The starting design was a 72-residue minibinder that laid two helices against a mostly helical face of its target, a DUF4296 domain-containing protein from Bacteroidota. All structures and outcomes described here were computed, and none was measured in an experiment.

Target sequence: MVRICFLCLFLLSIYSCKQKTQIPSNLLDEDKMVEIITQLEITQAYFKIKSVSPDSISSTNHYQKQQFDSIFKQHNISYEAFNNSLMYYASEPNKIMEIYSQVVVSLSEQQASFH

Starting binder: ARIIEINNQNSSSSRSFRRRLMRLMDLMLEKLVKILAKYNGLNPEDIKEVLKDLVYQKVEFMEMLQKANSEA

The predicted pose of the binder on its target:
């Protein structure tokens, strides 16, 4: 099945196909990712606290999913667009670090706006 | 003593990534604790213990994504 003398064409194809993957067509920009992740982190933390609370009776997983869906709807994006963007940025250590650095700044701003 | 500290910072980009990500996650945890403690009227130390595992799991998740992307 494999032809060794065929490798010259195969190497050229690999070289062209092995170049850095194209950016996903539905990629969210970094500013948008910072906004969404900030809200998701707060929401996830809130429901984590609720899940260990003695007075929590209802299924917190259902309400957490509703809030995530609401956040995506508010930003006019799908889970797919967010997930593809997250996977792309997470593949780039400097990019994901920059995004989360901005998330920390965003959280600090929300903390300061509270009375 | 100072030269030894420089040598310990060498070549492992994977260790550098994890260490820097852990530092960011500690900062994020601090901010989340302050926000959620105010909302729930709870002791910040109790909230910190609950959230610590959640936040640090993100380090493991990001490392797993880095490995998976490099294999694909």
């Amino acid at each position: 099945m494999v032809r060794i003398c065929f490798l010259c064409l195969f190497l050229l194809s690999i070289y062209s196909c092995k170049q850095k993957t194209q950016i996903p067509s539905n990629l969210l920009d970094e500013d948008k990712m910072v906004e969404i992740i900030t809200q998701l982190e707060i929401t996830q933390a809130y429901f984590k606290i609720k899940s260990v609370s003695p007075d929590s009776i209802s299924s917190t997983n259902h309400y957490q999913k509703q809030q995530f869906d609401s956040i995506f709807k508010q930003h006019n994006i799908s889970y797919e667009a967010f997930n593809n963007s997250l996977m792309y940025y997470a593949s780039e250590p400097n990019k994901i670090m920059e995004i989360y650095s901005q998330v920390v700044v965003s959280l600090s701003e929300q903390q300061a706006s509270f009375h | 003593a100072r030269i030894i500290e420089i040598n310990n910072q060498n070549s492992s980009s994977s260790r550098s990534f994890r260490r820097r990500l852990m530092r960011l996650m500690d900062l994020m945890l601090e901010k989340l604790v302050k926000i959620l403690a105010k909302y729930n009227g709870l002791n910040p130390e109790d909230i910190k213990e609950v959230l610590k595992d959640l936040v640090y799991q993100k380090v493991e998740f990001m490392e797993m994504l880095q490995k998976a992307n490099s294999e694909a």

The binder's first helix ran from the target's M97 past Y100 and L107 to F114, presenting mainly hydrophobic side chains. The second began beside the target's I49 and ended near S91, with binder K58 forming a salt bridge to target E41 along the way. Each trial made substitutions in the incumbent, the best binder so far, and was judged against it.

Trial 1 was K31->I/I35->V. In the first helix, K31 had touched the target's L107 and hydrogen-bonded to S108, while I35 had met L107, Q111 and F114. Predicted binding was about the same. I31 gave up the hydrogen bond but reached target V104, and the shorter V35 kept only Q111, so gains and losses may have cancelled.

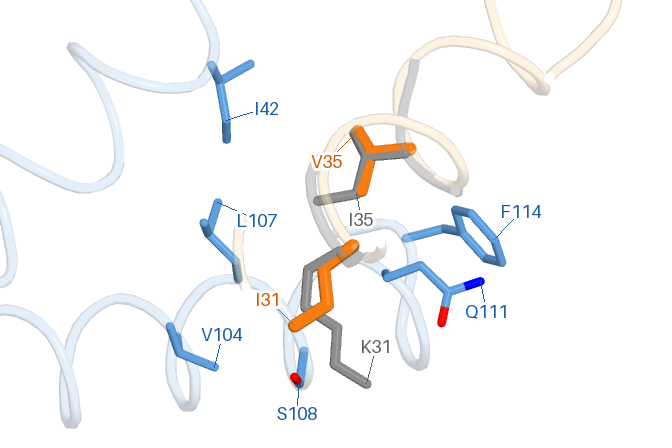
K31->I/I35->V, with old side chains in gray, new ones in orange and target residues, including L107, S108 and Q111, in blue. These views use one predicted model apiece and draw its polar contacts as dashes; the text counts only contacts that most of the models share.

Trial 2, L27->F/Y39->H, changed first-helix residues resting on the target's V104 and F114, respectively. The pair was predicted to be harmless, though no improvement. Each new ring kept its predecessor's partner, suggesting some freedom in side-chain shape at both sites.

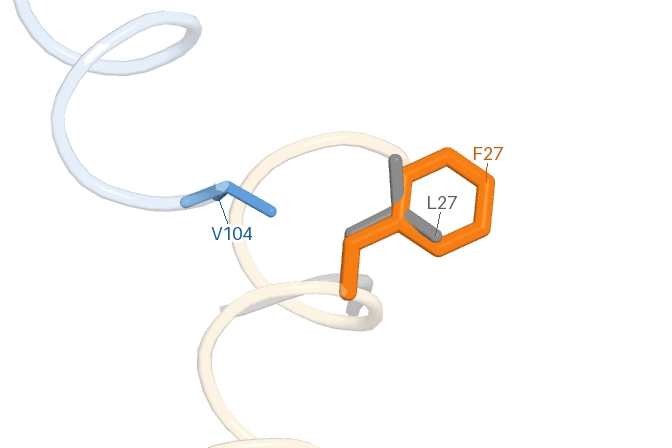
L27->F beside the target's V104.

Trial 3 combined L21->W/L51->D/Q66->N/N69->Y. L21 had touched target M97. In the second helix, L51 had sat against the target's A45, K48 and I49, Q66 had hydrogen-bonded to the A90 backbone and touched P93, and N69 had met S91. Predicted binding was far weaker, and the binder shifted. D51 had no stable contact, W21 spread over target I96, M97 and Y100, and N66 and Y69 moved to a patch around target Y79. Putting a charge at a hydrophobic contact was a plausible cause, but no substitution was tested alone.

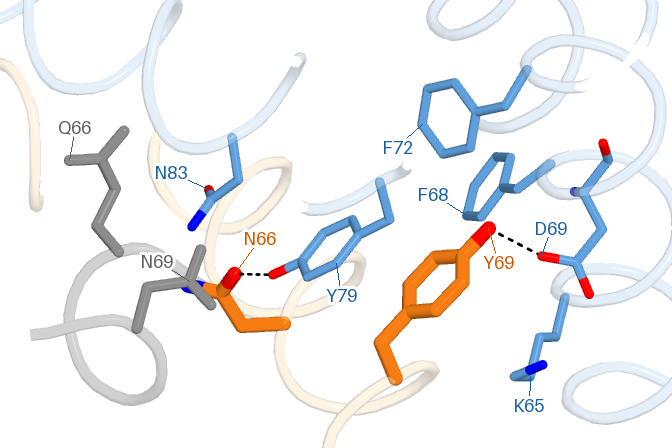
N69->Y/Q66->N near the target's F68, D69, F72 and Y79, with the old binder laid onto the new pose.

Trial 4 made R20->L/I35->E. R20 had leaned on target M97, and I35 on L107, Q111 and F114. The variant was predicted to bind much more weakly, and it could not be placed reliably on the target. With no trustworthy contacts to inspect, one could only infer that a carboxylate suited the greasy surroundings of target L107 poorly.

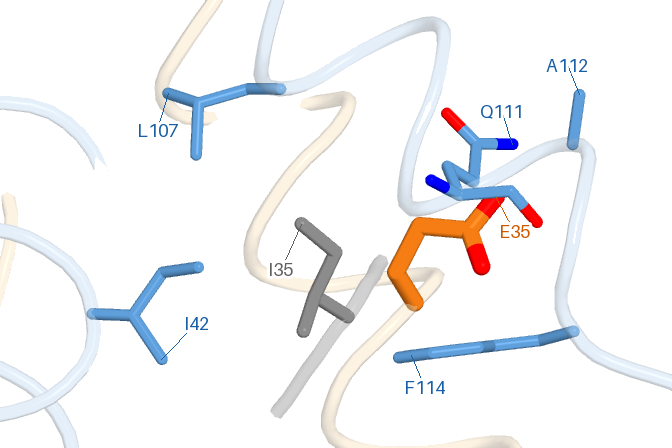
I35->E among the target's I42, L107, Q111 and F114, with the variant laid onto the earlier design's pose.

Trial 5, R20->L/L36->E, repeated the substitution beside target M97 and replaced a leucine touching the target's A45, Y46 and I49. Predicted binding hardly changed. Both new residues kept the old partners, and binder N40 gained contact with target Y46. Glutamate's methylene groups may have stood in for leucine here. The tolerance of L20 also pointed to I35->E as the likelier culprit in trial 4.

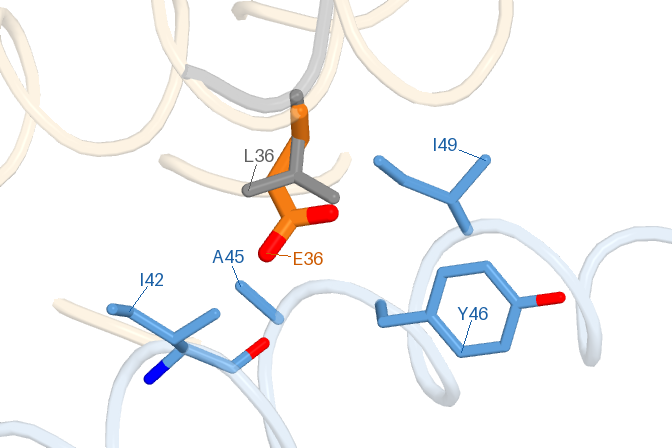
L36->E beside the target's A45, Y46 and I49.

Trial 6 tried I47->V/V50->I early in the second helix, where I47 had touched target I49 and V50 had touched K48, I49 and V52. The swap was predicted to improve binding, and it became the incumbent. Both positions kept the same partners, so the contacts did not explain the gain.

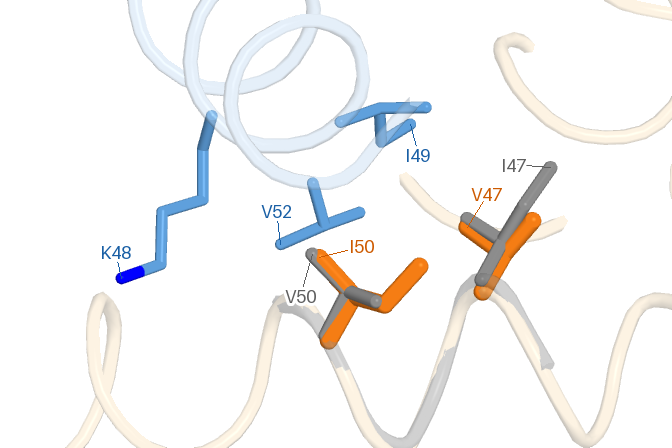
I47->V/V50->I against the target's K48, I49 and V52.

Trial 7 brought L65->I/A72->Q to the binder's C-terminal end. L65 had rested on the target's M87 and A90, while A72 had no lasting contact. This design was predicted to bind more tightly, and both substitutions were carried forward. I65 added target S91, Q72 reached target K20, and binder K38 touched target F114. Broader contact at this end may have helped, though neither substitution could claim sole credit.

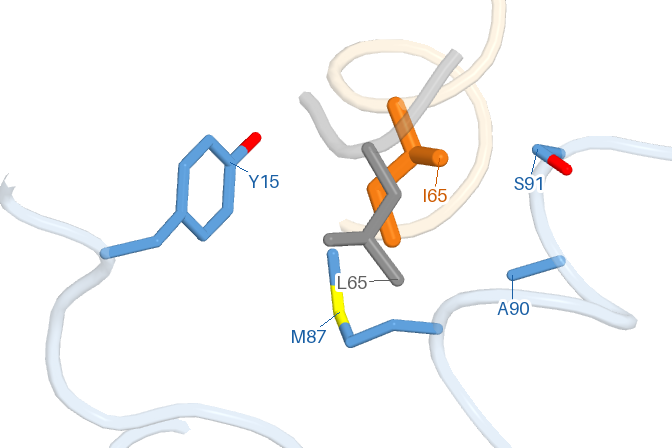
L65->I near the target's M87, A90 and S91, with the old binder laid onto the new pose.

Trial 8 was K38->T/I50->Y/Q66->I/N69->A. On the target, K38 had touched F114, I50 the patch of K48, I49 and V52, Q66 the A90 backbone and P93, and N69 S91. The set was expected to neither help nor hurt. T38 lost its contact and Y50 let go of K48. I66 traded its hydrogen bond for hydrophobic contact with P93 and I96, and A69 nestled against M87, A90 and S91, perhaps making up the difference.

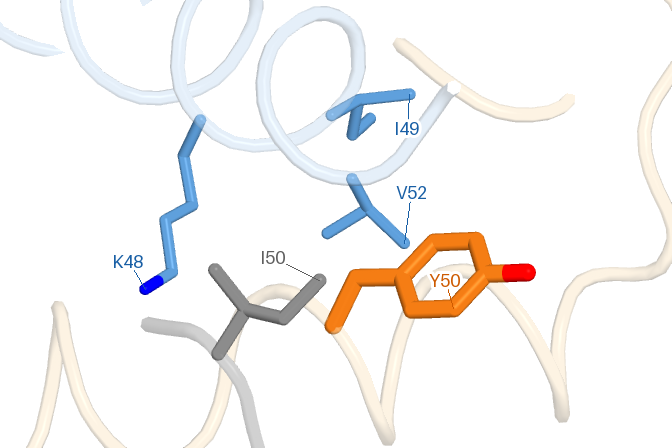
I50->Y beside the target's K48, I49 and V52.

Trial 9 introduced Q57->E/N69->V in the second helix. Q57 had no regular partner, and N69 had touched target S91. Predicted binding stayed level. E57 remained unengaged and V69 still met S91, suggesting that this contact did not need an amide.

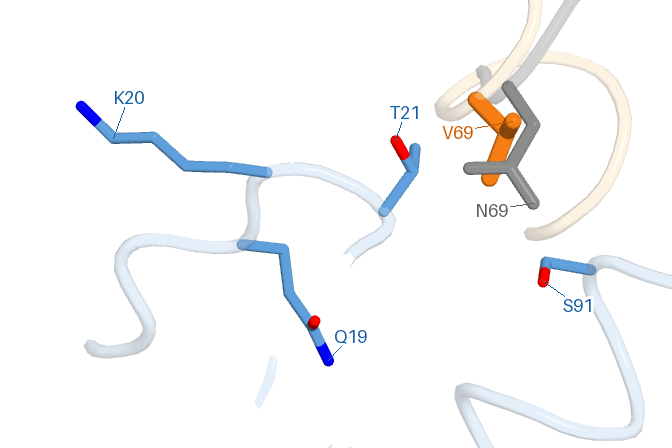
N69->V with the target's Q19, K20, T21 and S91.

Trial 10 made L42->V/Q66->S. L42, in the binder's connecting loop, had only grazed target I49, whereas Q66 had bonded to the target's A90 backbone and lain against P93. The pair was predicted to impair binding. V42 made no stable contact, and S66 merely brushed A90 and P93. Since isoleucine had been tolerated at 66, lost packing seemed a better explanation than the lost hydrogen bond alone, although V42 may have contributed.

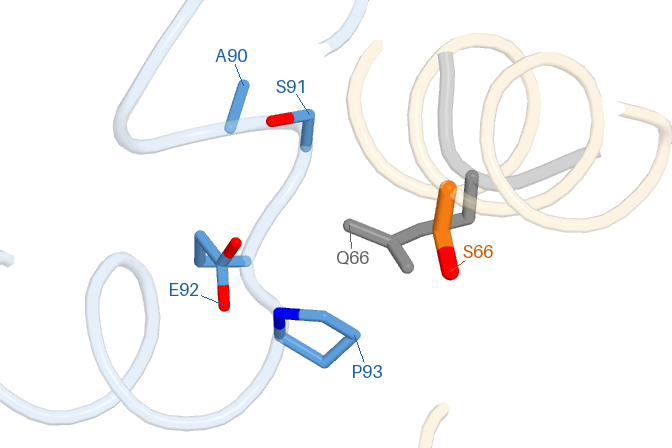
Q66->S beside the target's A90, S91, E92 and P93.

Trial 11, I50->E/L54->E, replaced two neighbours of target K48. I50 had also touched I49 and V52, and L54 had touched Q44. The added charges were predicted to be harmless but brought no gain. E50 only skimmed K48 and V52, while E54 kept its partners and hydrogen-bonded to Q44. The nearby lysine may have made this patch hospitable to acids.

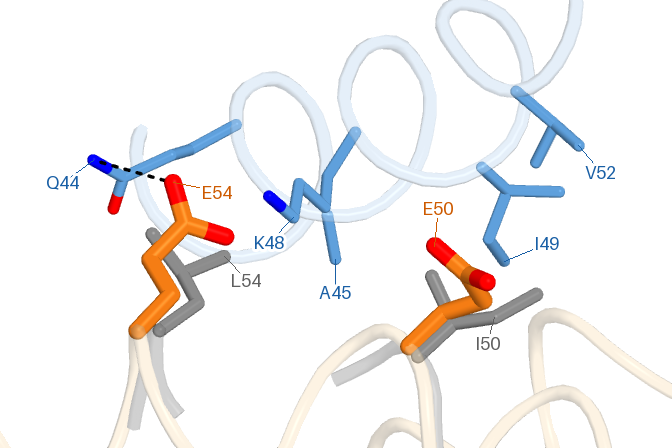
I50->E/L54->E around the target's Q44, K48 and V52.

Trial 12 paired M28->H/I50->F. M28, midway along the first helix, had lain on the target's E41 and Y100, and I50 on K48, I49 and V52. Predicted binding was weaker. H28 nevertheless hydrogen-bonded to E41 and the Y100 backbone and reached V103, V104 and L107. F50 kept only V52, and binder K58 lost its hydrogen bond to target Q44. Position 50 had already accepted tyrosine, so burying a polar histidine was the likelier cost.

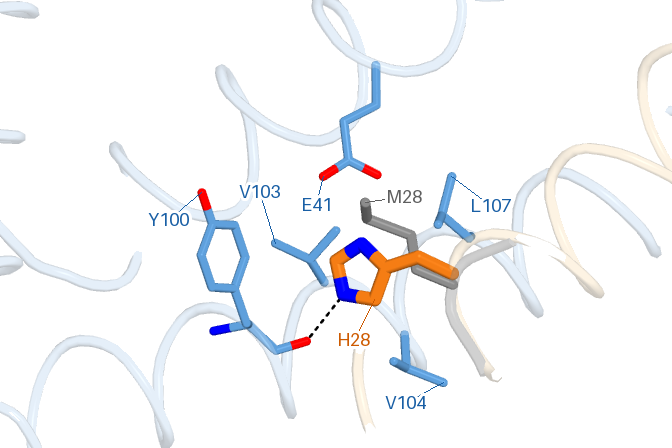
M28->H among the target's E41, Y100, V103, V104 and L107.

Trial 13 was L27->M/L51->F, changing one leucine on target V104 and another on A45, K48 and I49. The combination was expected to hurt. Both replacements kept those partners, but binder I50 lost target I49. A bulky ring at 51 may have crowded the local packing, though a role for M27 could not be excluded.

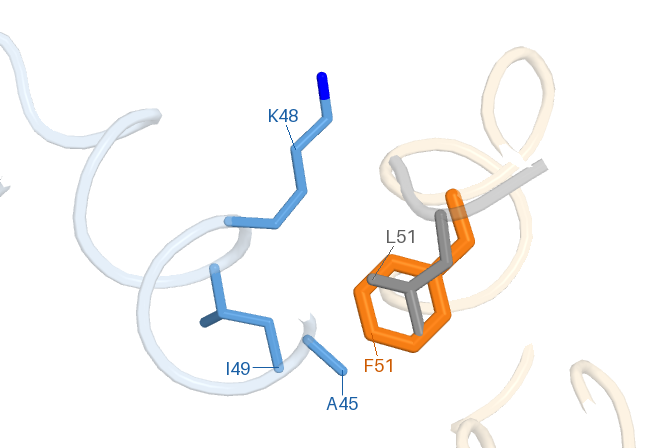
L51->F against the target's A45, K48 and I49.

Trial 14 combined N8->P/L21->A/L24->I/M62->F. N8 lay in a loop with no settled contact. On the target, L21 had touched M97, L24 had touched M97, Y100 and S101, and M62 had touched I96 and Y100. Predicted binding was stronger, and all four substitutions entered the incumbent. P8 stayed unengaged, A21 kept M97, I24 released S101, and F62 added M97. Binder R20 also gained a hydrogen bond to target N94, and binder M28 reached target L107. A smaller residue on one helix and a larger one on the other may have fitted this hydrophobic patch better, but their effects were not separated.

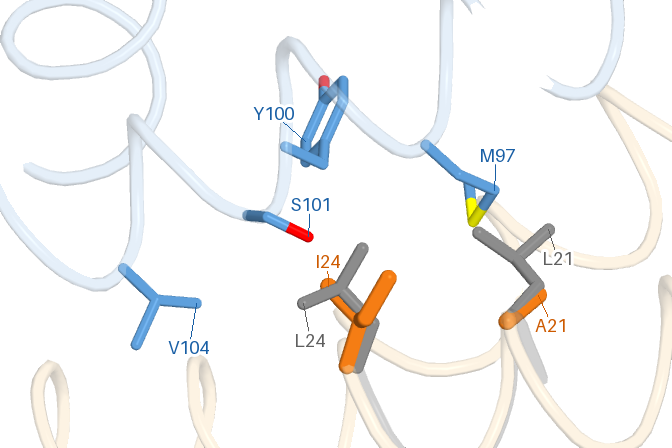
L21->A/L24->I beside the target's M97, Y100, S101 and V104.

Trial 15 tried L27->P/E71->K. L27 had rested on target V104, while E71, at the end of the second helix, had no consistent partner. The pair was predicted to be harmful. P27 scarcely reached V104, K71 remained free, and binder M28 lost target L107. Proline cannot donate a backbone hydrogen bond and probably disturbed the first helix.

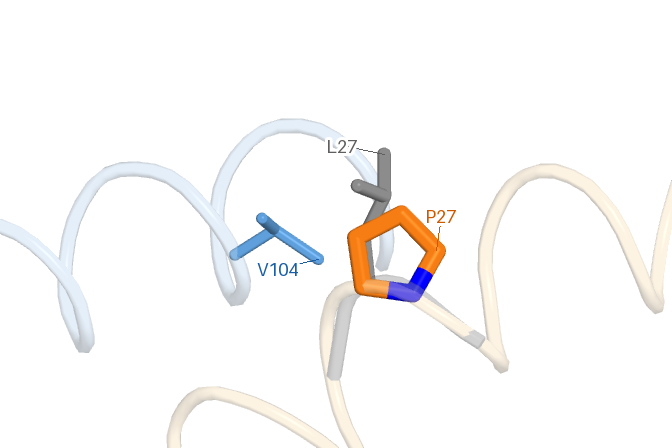
L27->P next to the target's V104.

Trial 16 made R20->Q/M25->L. R20 had hydrogen-bonded to target N94 and touched M97, and M25 had met Y100. Predicted binding was essentially unchanged, so the incumbent stood. Q20 kept M97 without the hydrogen bond and L25 kept Y100, suggesting that the bond to N94 was dispensable.

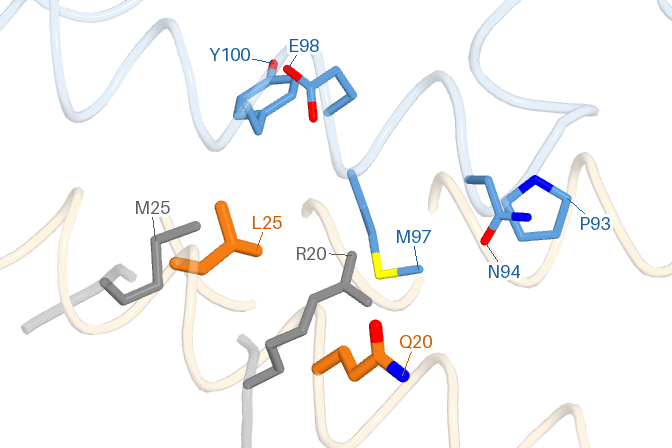
R20->Q/M25->L near the target's N94, M97 and Y100.

The best design overall came from trial 14 and carried N8->P/L21->A/L24->I/I47->V/V50->I/M62->F/L65->I/A72->Q. Its interface was modelled with confidence, and its predicted binding was far stronger than that of the starting design.

Final binder: ARIIEINPQNSSSSRSFRRRAMRIMDLMLEKLVKILAKYNGLNPEDVKEILKDLVYQKVEFFEMIQKANSEQ

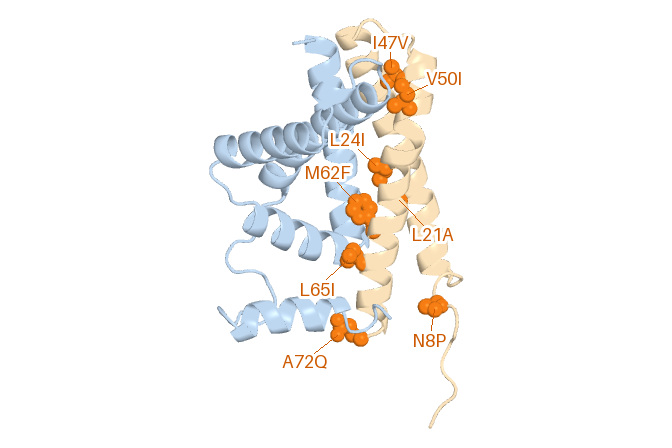
The whole final complex, with the target in pale blue, the binder in pale orange and side chains that differ from the start as orange spheres.

Against this target, the predictions favor two helices with a closely fitted hydrophobic face. Binder F17, A21, I24, M25 and F62 cover the target's I96, M97 and Y100, while binder M28, L32 and I35 gather around target L107. Aliphatic V47, I50 and L51 suit the target's I49 region, and I65 suits the patch at A90. Position 66 appears to need enough side chain to lie against target P93, as glutamine or isoleucine does. Binder K58 supplies a salt bridge to target E41, though its importance was never tested.

Binder positions 20, 36, 50, 54 and 69 look more forgiving. Because substitutions always came in groups, the cautions are inferences: avoid acids at 35 and 51, a bulky ring at 51, histidine at 28, a short polar residue at 66 and proline within the first helix. Extra hydrogen bonds alone did not ensure stronger predicted binding, and every predicted gain included a reshaping of contacts that were already hydrophobic.